Engineer: The target is a bacterial DUF2892 family protein: MLHAEDRTSRDRVRHSTAPKVNREIDRQTNSNIRRYANSNEEVINRRIAELDQEWDIERVLEANASTLALTGLLLGLTVNRKWLALPTVVLSFLLQHSLQGWCPPLPLFRRLGVRTRGEIDREKYELKALLEGR

The starting binder is a nanobody: QVQLVESGGGLVQAGGSLRLSCAASGYTDSIRLMGWYRQAPGKERELVAGILLRSDVTYYADSVKGRFTISRDNAKNTVYLQMNSLKPEDTAVYYCAAYVYDGGFHRYWGQGTQVTVSS

In silico complex, binder last:
């Protein structure tokens, strides 16, 4: 069904990302697929496994927010209570992302090339198609 | 259900050129890859060229690299195989294939078109 094939294009993160950044991410994805077009099955399967382990944008945001929140909490309890502002701000950004699909750190990570799970899966399934057609 | 119709085959002298077309119809939105295969008399069907429809990445058999070019028409669900510098060894029935993904890959074949290269 068209909806299932379009789920990456309907991703809230892609909607909240500048079109120029999305096009660059897509261009890089296409370049990756082209790199493996003449590779043997073992190399392509290894790439597919790498894609399964690649951190998507949600995981990157969660790991970053958790690390900063824990750091701020520890400093707020041991050094200075003003450090509690760090967990408060970071967790507020994480909540905003959960509700809206955007938060202030998002544009930075997207410009660094961090992909959504849907974008990563697009590369994966095109590589799987390549293996079926050879 | 995907239906594939090949055209463009025929007789050509060595060194000549032909352009094959494959028009896809039916449930075409799920097609991930289209390609060309060929089968010479007494031989197994072999890959010639393919194209990934979302990325436009192409790939070719070693025997046709540099001579054949696969391309597509974005508006028509049609894939082309431009065959240049044809050799008698290229004589075969050429088949179009489409690979559809809907939880698993399913392959659909066209009827085939004869290409004959005379020496």
């Amino acid at each position: 069904m068209l909806h299932a094939e379009d789920r990456t294009s309907r991703d809230r993160v892609r909607h909240s990302t500048a079109p120029k950044v999305n096009r660059e991410i897509d261009r890089q994805t296409n370049s990756n697929i082209r790199r493996y077009a003449n590779s043997n099955e073992e190399v392509i399967n290894r790439r597919i496994a790498e894609l399964d382990q690649e951190w998507d944008i949600e995981r990157v945001l969660e790991a970053n927010a958790s690390t900063l929140a824990l750091t701020g909490l520890l400093l707020g309890l041991t050094v200075n209570r003003k450090w509690l502002a760090l967990p408060t701000v970071v967790l507020s950004f994480l909540l905003q992302h959960s509700l809206q699909g955007w938060c202030p750190p998002l544009p930075l990570f997207r410009r660094l090339g961090v992909r959504t799970r849907g974008e990563i899966d697009r590369e994966k399934y095109e590589l799987k198609a390549l293996l079926e057609g050879r | 259900q995907v239906q594939l119709v090949e055209s463009g085959g025929g007789l050509v002298q060595a060194g000549g050129s032909l352009r094959l077309s494959c028009a896809a119809s039916g449930y075409t939105d799920s097609i991930r890859l289209m390609g060309w295969y060929r089968q010479a008399p007494g031989k197994e069907r072999e890959l010639v060229a393919g194209i990934l429809l979302r990325s436009d990445v192409t790939y070719y058999a070693d025997s046709v690299k540099g001579r054949f070019t696969i391309s597509r028409d974005n508006a028509k669900n049609t894939v082309y195989l431009q065959m240049n510098s044809l050799k008698p060894e290229d004589t075969a029935v050429y088949y179009c294939a489409a690979y559809v993904y809907d939880g698993g890959f399913h392959r659909y074949w066209g009827q085939g078109t004869q290409v004959t290269v005379s020496s």

Where do they meet?

Analyst: All structures and binding outcomes here are computed, not measured. Numbering is sequential along each chain, not an antibody scheme. The site is mainly two helical stretches of the target, N30 to A37 and R122 to G133. The binder's CDR2 spans both, while CDR1 and CDR3 meet the second near target A129. Binder framework residue Y37 hydrogen-bonds to the backbone of target G133.

Engineer: Binder L52, in CDR2, rests against target A129 and L130. Does L52Y hurt binding?

Analyst: Yes, predicted binding is far worse. No reliable pose emerges, so the new contacts are unknown. The aromatic ring may not fit where leucine does.

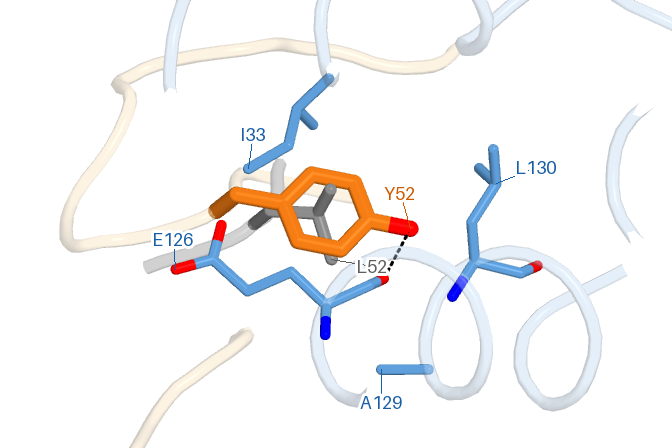
L52Y is shown near target I33, E126, A129 and L130, with the old side chain gray, the new one orange and target residues blue. Only one of the repeated predictions is pictured each time, with dashes for its possible hydrogen bonds; the text follows the consensus of the predictions, so the two can differ.

Engineer: Binder Y59, in CDR2, lies against target L130 and R134. Is Y59K bad news?

Analyst: Neither good nor bad, by prediction. Lysine only grazes target A37 and N38. Binder L52 gains contact with target E126, while binder L33 and L47 lose target G133 and R134, respectively. The tyrosine ring seems dispensable.

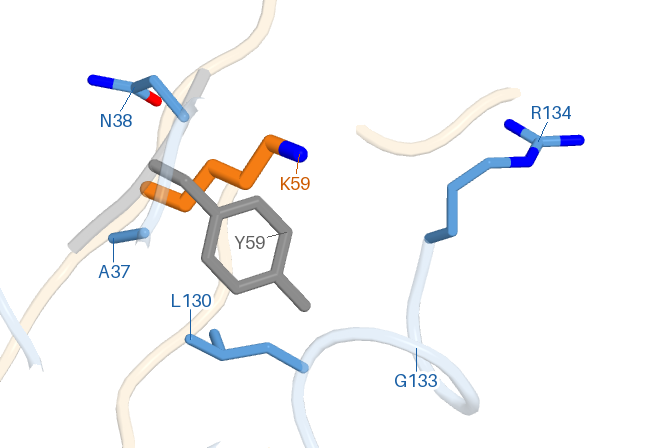
Y59K is shown with target A37, N38, L130 and R134.

Engineer: Would L52H, replacing that leucine beside target A129 and L130, beat the current lead?

Analyst: Probably not; it is predicted to fall far short, with no dependable pose. Like tyrosine, histidine brings a flat ring with polar atoms, which may suit this nonpolar patch poorly.

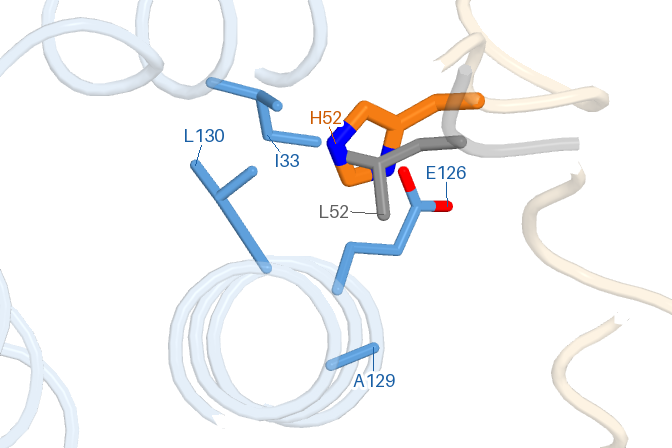
L52H is shown with target I33, E126, A129 and L130.

Engineer: Binder Y27, in CDR1, has no consistent target contact. Is binding better or worse after Y27W?

Analyst: Neither; it is expected to be similar. Tryptophan finds no lasting partner either, which probably explains the indifference.

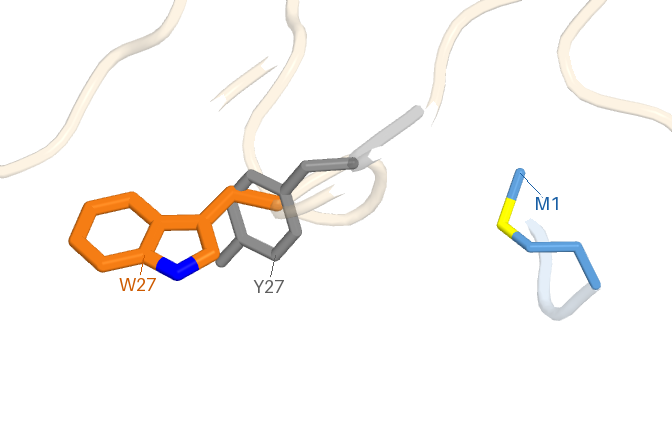
Y27W is shown with target M1.

Engineer: Binder R32, in CDR1, just brushes target E5 and A129. Does R32M hurt?

Analyst: No, it helps predicted binding, and this design becomes the current lead. Methionine settles against target Y125, E126 and A129. A flexible, nonpolar chain probably lies along this helix more easily than arginine, whose charge is costly to bury.

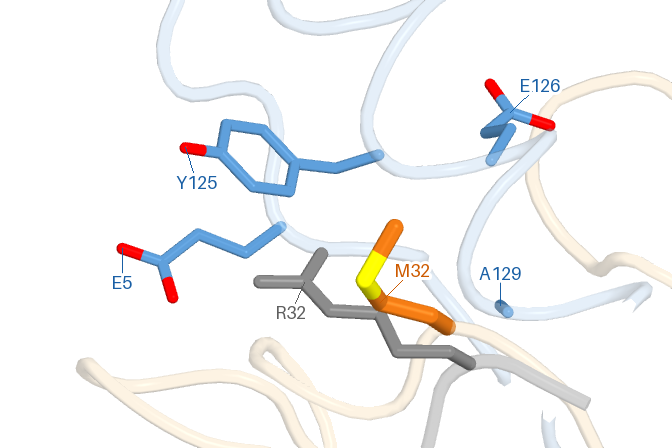
R32M is shown with target E5, Y125, E126 and A129.

Engineer: Binder L52 now touches target L130, and binder F105, in CDR3, covers target K128, A129 and E132. Is L52V+F105Y bad news?

Analyst: Yes, the predicted loss is large, and the pose moves. Valine touches target E126 and L130. Tyrosine keeps phenylalanine's partners and adds hydrogen bonds to the backbone of target Y125 and A129. The shorter valine or the added hydroxyl could be unseating the binder, but their effects cannot be separated.

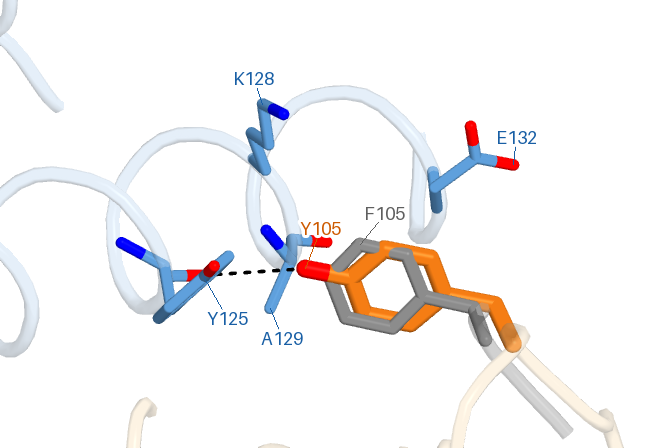
F105Y is shown with target Y125, K128, A129 and E132.

Engineer: Would F105W alone, changing the ring over target K128, A129 and E132, beat the current lead?

Analyst: Most likely, yes. It is predicted to bind better and is carried forward with R32M. Tryptophan touches the same residues, so its broader ring may simply cover more of the alanine and the carbon stems of its charged neighbors.

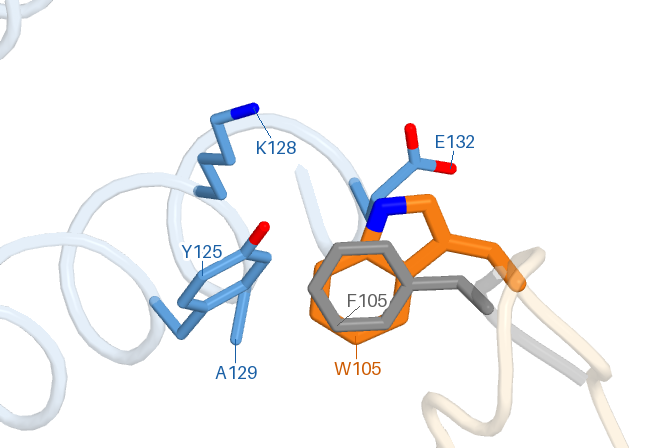
F105W is shown with target Y125, K128, A129 and E132.

Engineer: Binder S55, in CDR2, touches target N30 and makes side-chain and backbone hydrogen bonds to target E126. Binder Y101, in CDR3, leans on target Y125. Better or worse after S55D+Y101D?

Analyst: Far worse, the predictions say, and no trustworthy pose remains. Aspartate at 55 might repel target E126, and losing the ring at 101 might cost packing. Either or both could be responsible.

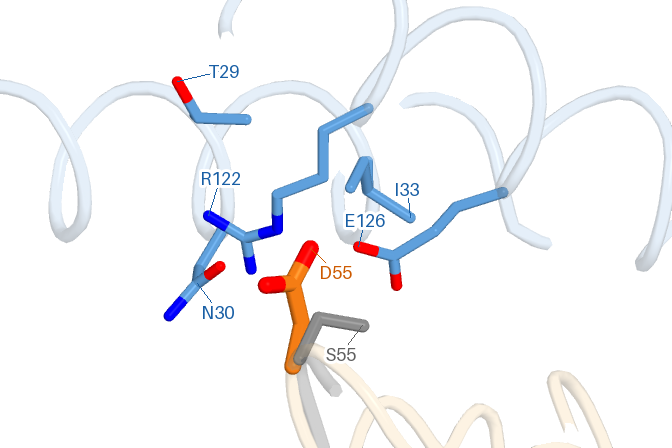
S55D is laid onto the earlier design's pose, with target N30, I33, R122 and E126.

Engineer: Binder S30, in CDR1, grazes target H3. Does S30T hurt?

Analyst: No, modelled binding is essentially unchanged. Threonine makes no persistent contact, so its extra methyl probably has nothing to act on.

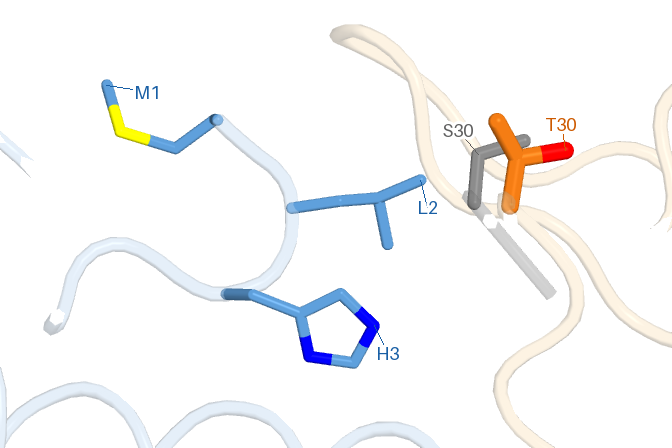
S30T is shown with target M1, L2 and H3.

Engineer: Binder L52 now meets target E126 and L130. Its CDR2 neighbor R54 lies against target E126 and the similarly charged R122. Is L52I+R54K bad news?

Analyst: Yes, predicted binding is worse. Isoleucine keeps leucine's partners, while lysine keeps only target R122. Binder Y59 gains target R134, but binder S55 loses its backbone hydrogen bond to target E126. That loss may matter, though either substitution could cause it.

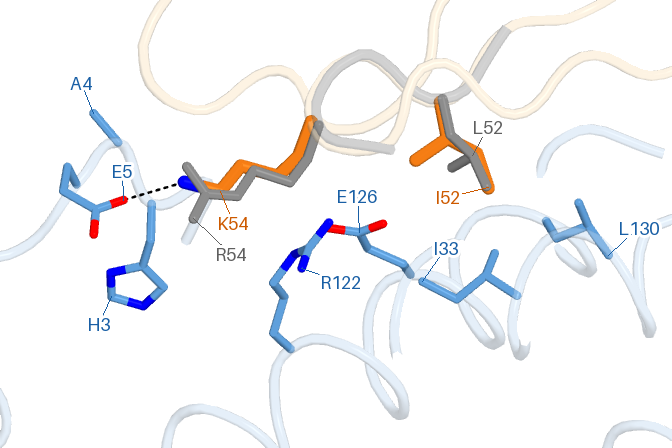
L52I+R54K is shown with target E5, I33, R122, E126 and L130.

Engineer: Binder V57, in CDR2, sits on target I33 and R34, and binder W105 on target K128, A129 and E132. Would V57F+W105N beat the current lead?

Analyst: Probably not; it is expected to fall far short. The binder shifts, phenylalanine lands on target A37 and N38, and asparagine scarcely reaches target E132. Binder S55 again loses its backbone hydrogen bond. Extra bulk at 57 and lost coverage at 105 are both plausible causes.

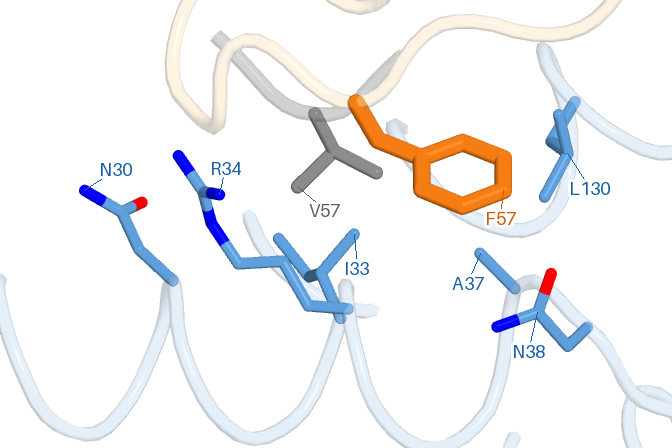
V57F is shown with target I33, R34, A37 and N38.

Engineer: Binder R54 contacts target R122 and E126, and binder Y101 contacts target Y125. Better or worse after R54W+Y101W?

Analyst: Neither; predicted binding is similar, so the current lead stays. Binder W54 spreads over target D26, T29, N30, I33, R122 and E126, with a backbone hydrogen bond to E126, while binder W101 keeps target Y125. Binder L47 and L52 gain packing, and S55 loses target N30. The contacts do not explain why the wider footprint brings no gain.

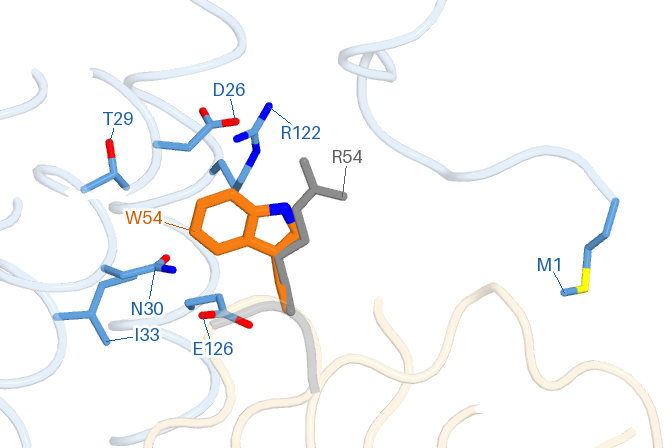
R54W is shown with target D26, T29, N30, I33, R122 and E126.

Engineer: Binder Y99, in CDR3, rests on target E132 and G133. Does Y99R hurt?

Analyst: Yes, it hurts predicted binding. Arginine touches target E132 and hydrogen-bonds to its backbone, but loses G133 and forms no salt bridge. Its charge may be poorly compensated there.

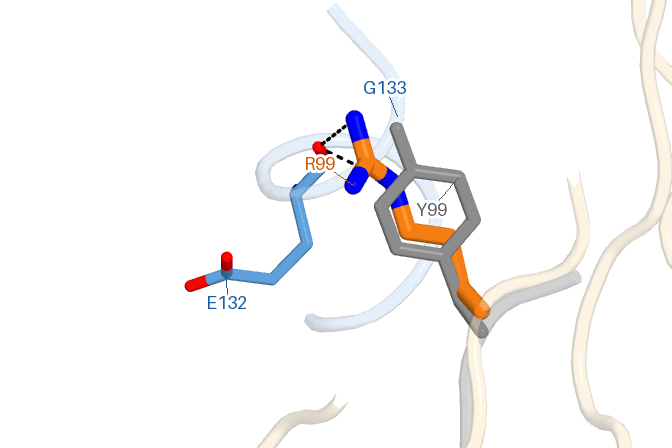
Y99R is shown with target E132 and G133.

Engineer: Binder Y59 now touches target L130, with binder Y99 still on target E132 and G133. Is Y59I+Y99L bad news?

Analyst: No, it is good news: predicted binding improves, and both substitutions join the current lead. Isoleucine contacts target A37 and L130, and leucine contacts target A129 and E132. Binder L33 loses target A129, but binder R107 gains a salt bridge to target E132 and a hydrogen bond to its backbone. Smaller nonpolar side chains may allow a closer fit, though neither earns the credit alone.

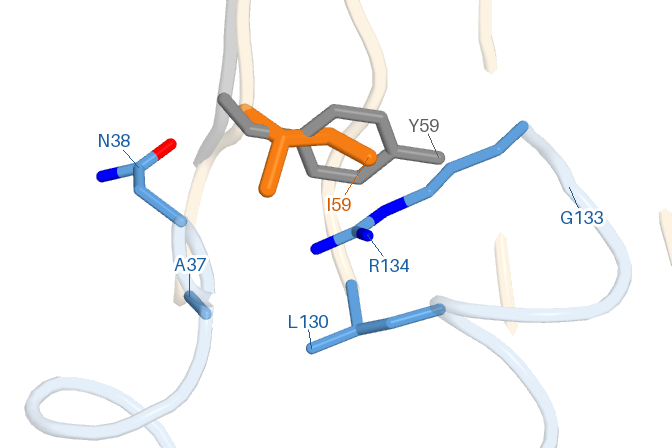
Y59I is shown with target A37, N38, L130 and R134.

Engineer: Binder L52 still lies against target E126 and L130. Would L52N beat the current lead?

Analyst: Probably not; its computed binding falls short. Asparagine keeps target L130 and hydrogen-bonds to the backbone of E126, and the charge of binder R54 is no longer close to target R122. These changes apparently cannot replace leucine's nonpolar fit.

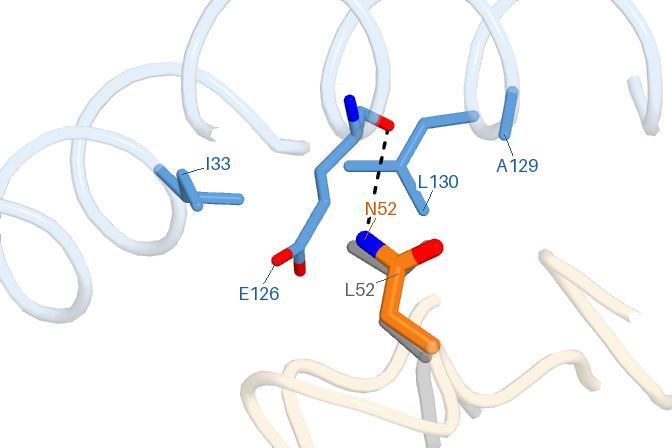
L52N is shown with target I33, E126, A129 and L130.

Engineer: Binder L52 has those same partners, while binder R54 lies against target R122 and now forms a salt bridge with target E5. Better or worse after L52D+R54H?

Analyst: Far worse, by prediction. Both new side chains touch target E126, and their contacts with target L130, R122 and E5 are gone. Repulsion between aspartate and E126 is a likely cost, and the lost salt bridge may add to it.

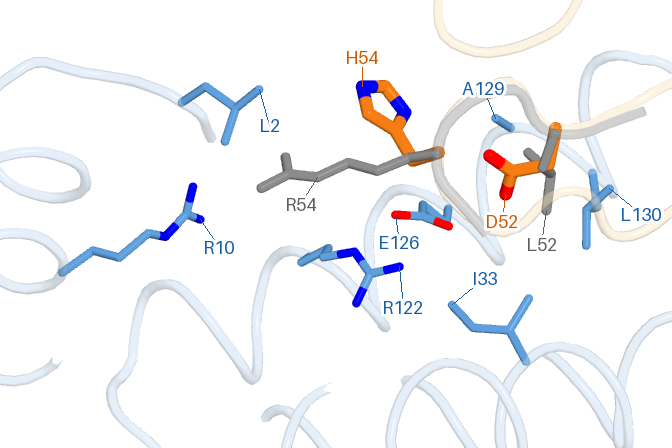
L52D+R54H is shown with target R122, E126, A129 and L130.

Engineer: Binder I59 sits against target A37 and L130. Does I59V hurt?

Analyst: No, predicted binding is essentially unchanged, and the current lead keeps isoleucine. Valine reaches both residues, so the extra carbon seems to matter little.

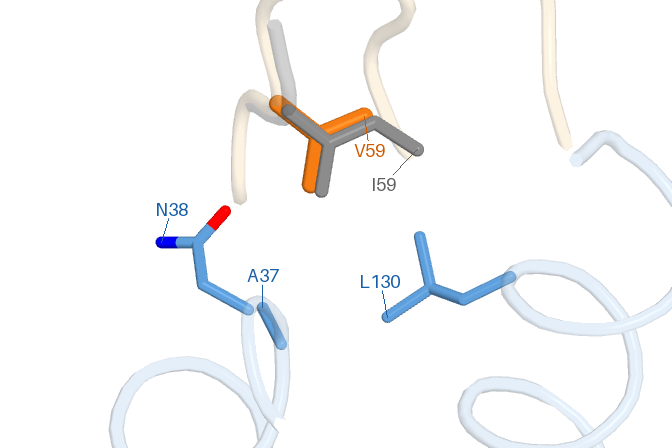
I59V is shown with target A37, N38 and L130.

Engineer: Which design is best overall?

Analyst: R32M+Y59I+Y99L+F105W, which has a confidently modelled interface and is predicted to bind far better than the start: QVQLVESGGGLVQAGGSLRLSCAASGYTDSIMLMGWYRQAPGKERELVAGILLRSDVTIYADSVKGRFTISRDNAKNTVYLQMNSLKPEDTAVYYCAALVYDGGWHRYWGQGTQVTVSS

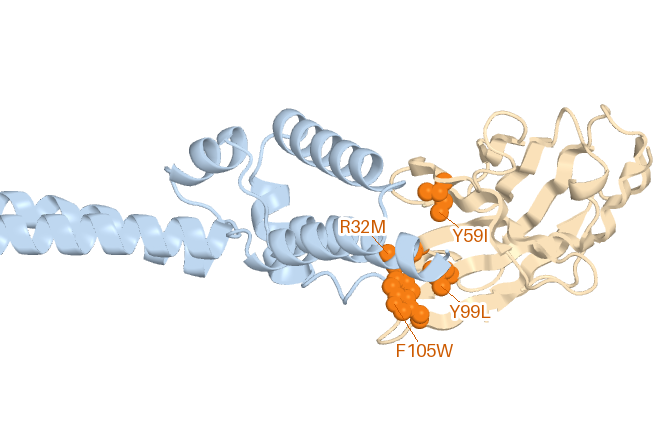
The whole final complex is shown with the target pale blue, the binder pale orange and the side chains that differ from the start as orange spheres.

Engineer: What does this target want from a binder?

Analyst: The predictions favor well-fitted nonpolar side chains along the target helix from Y125 to E132: methionine at binder position 32, tryptophan at 105 and leucine at 52. Every design replacing that leucine fares worse, although only tyrosine, histidine and asparagine appear alone. Binder I59 and L99 are favored as a pair, with valine about as good at 59.

The favored design also keeps binder V57 on target I33 and R34, along with polar links from binder S55, R107 and Y37 to target E126, E132 and the G133 backbone, respectively. Conservative substitutions at binder 27 and 30 make little predicted difference, as do paired tryptophans at 54 and 101.

The predictions argue against rings or polar groups at binder 52 and arginine at 99. Less certainly, since the evidence comes from paired substitutions, they disfavor acidic residues near target E126, bulk at binder 57 and a small polar residue at 105. Added hydrogen bonds or a wider footprint do not by themselves mean better predicted binding.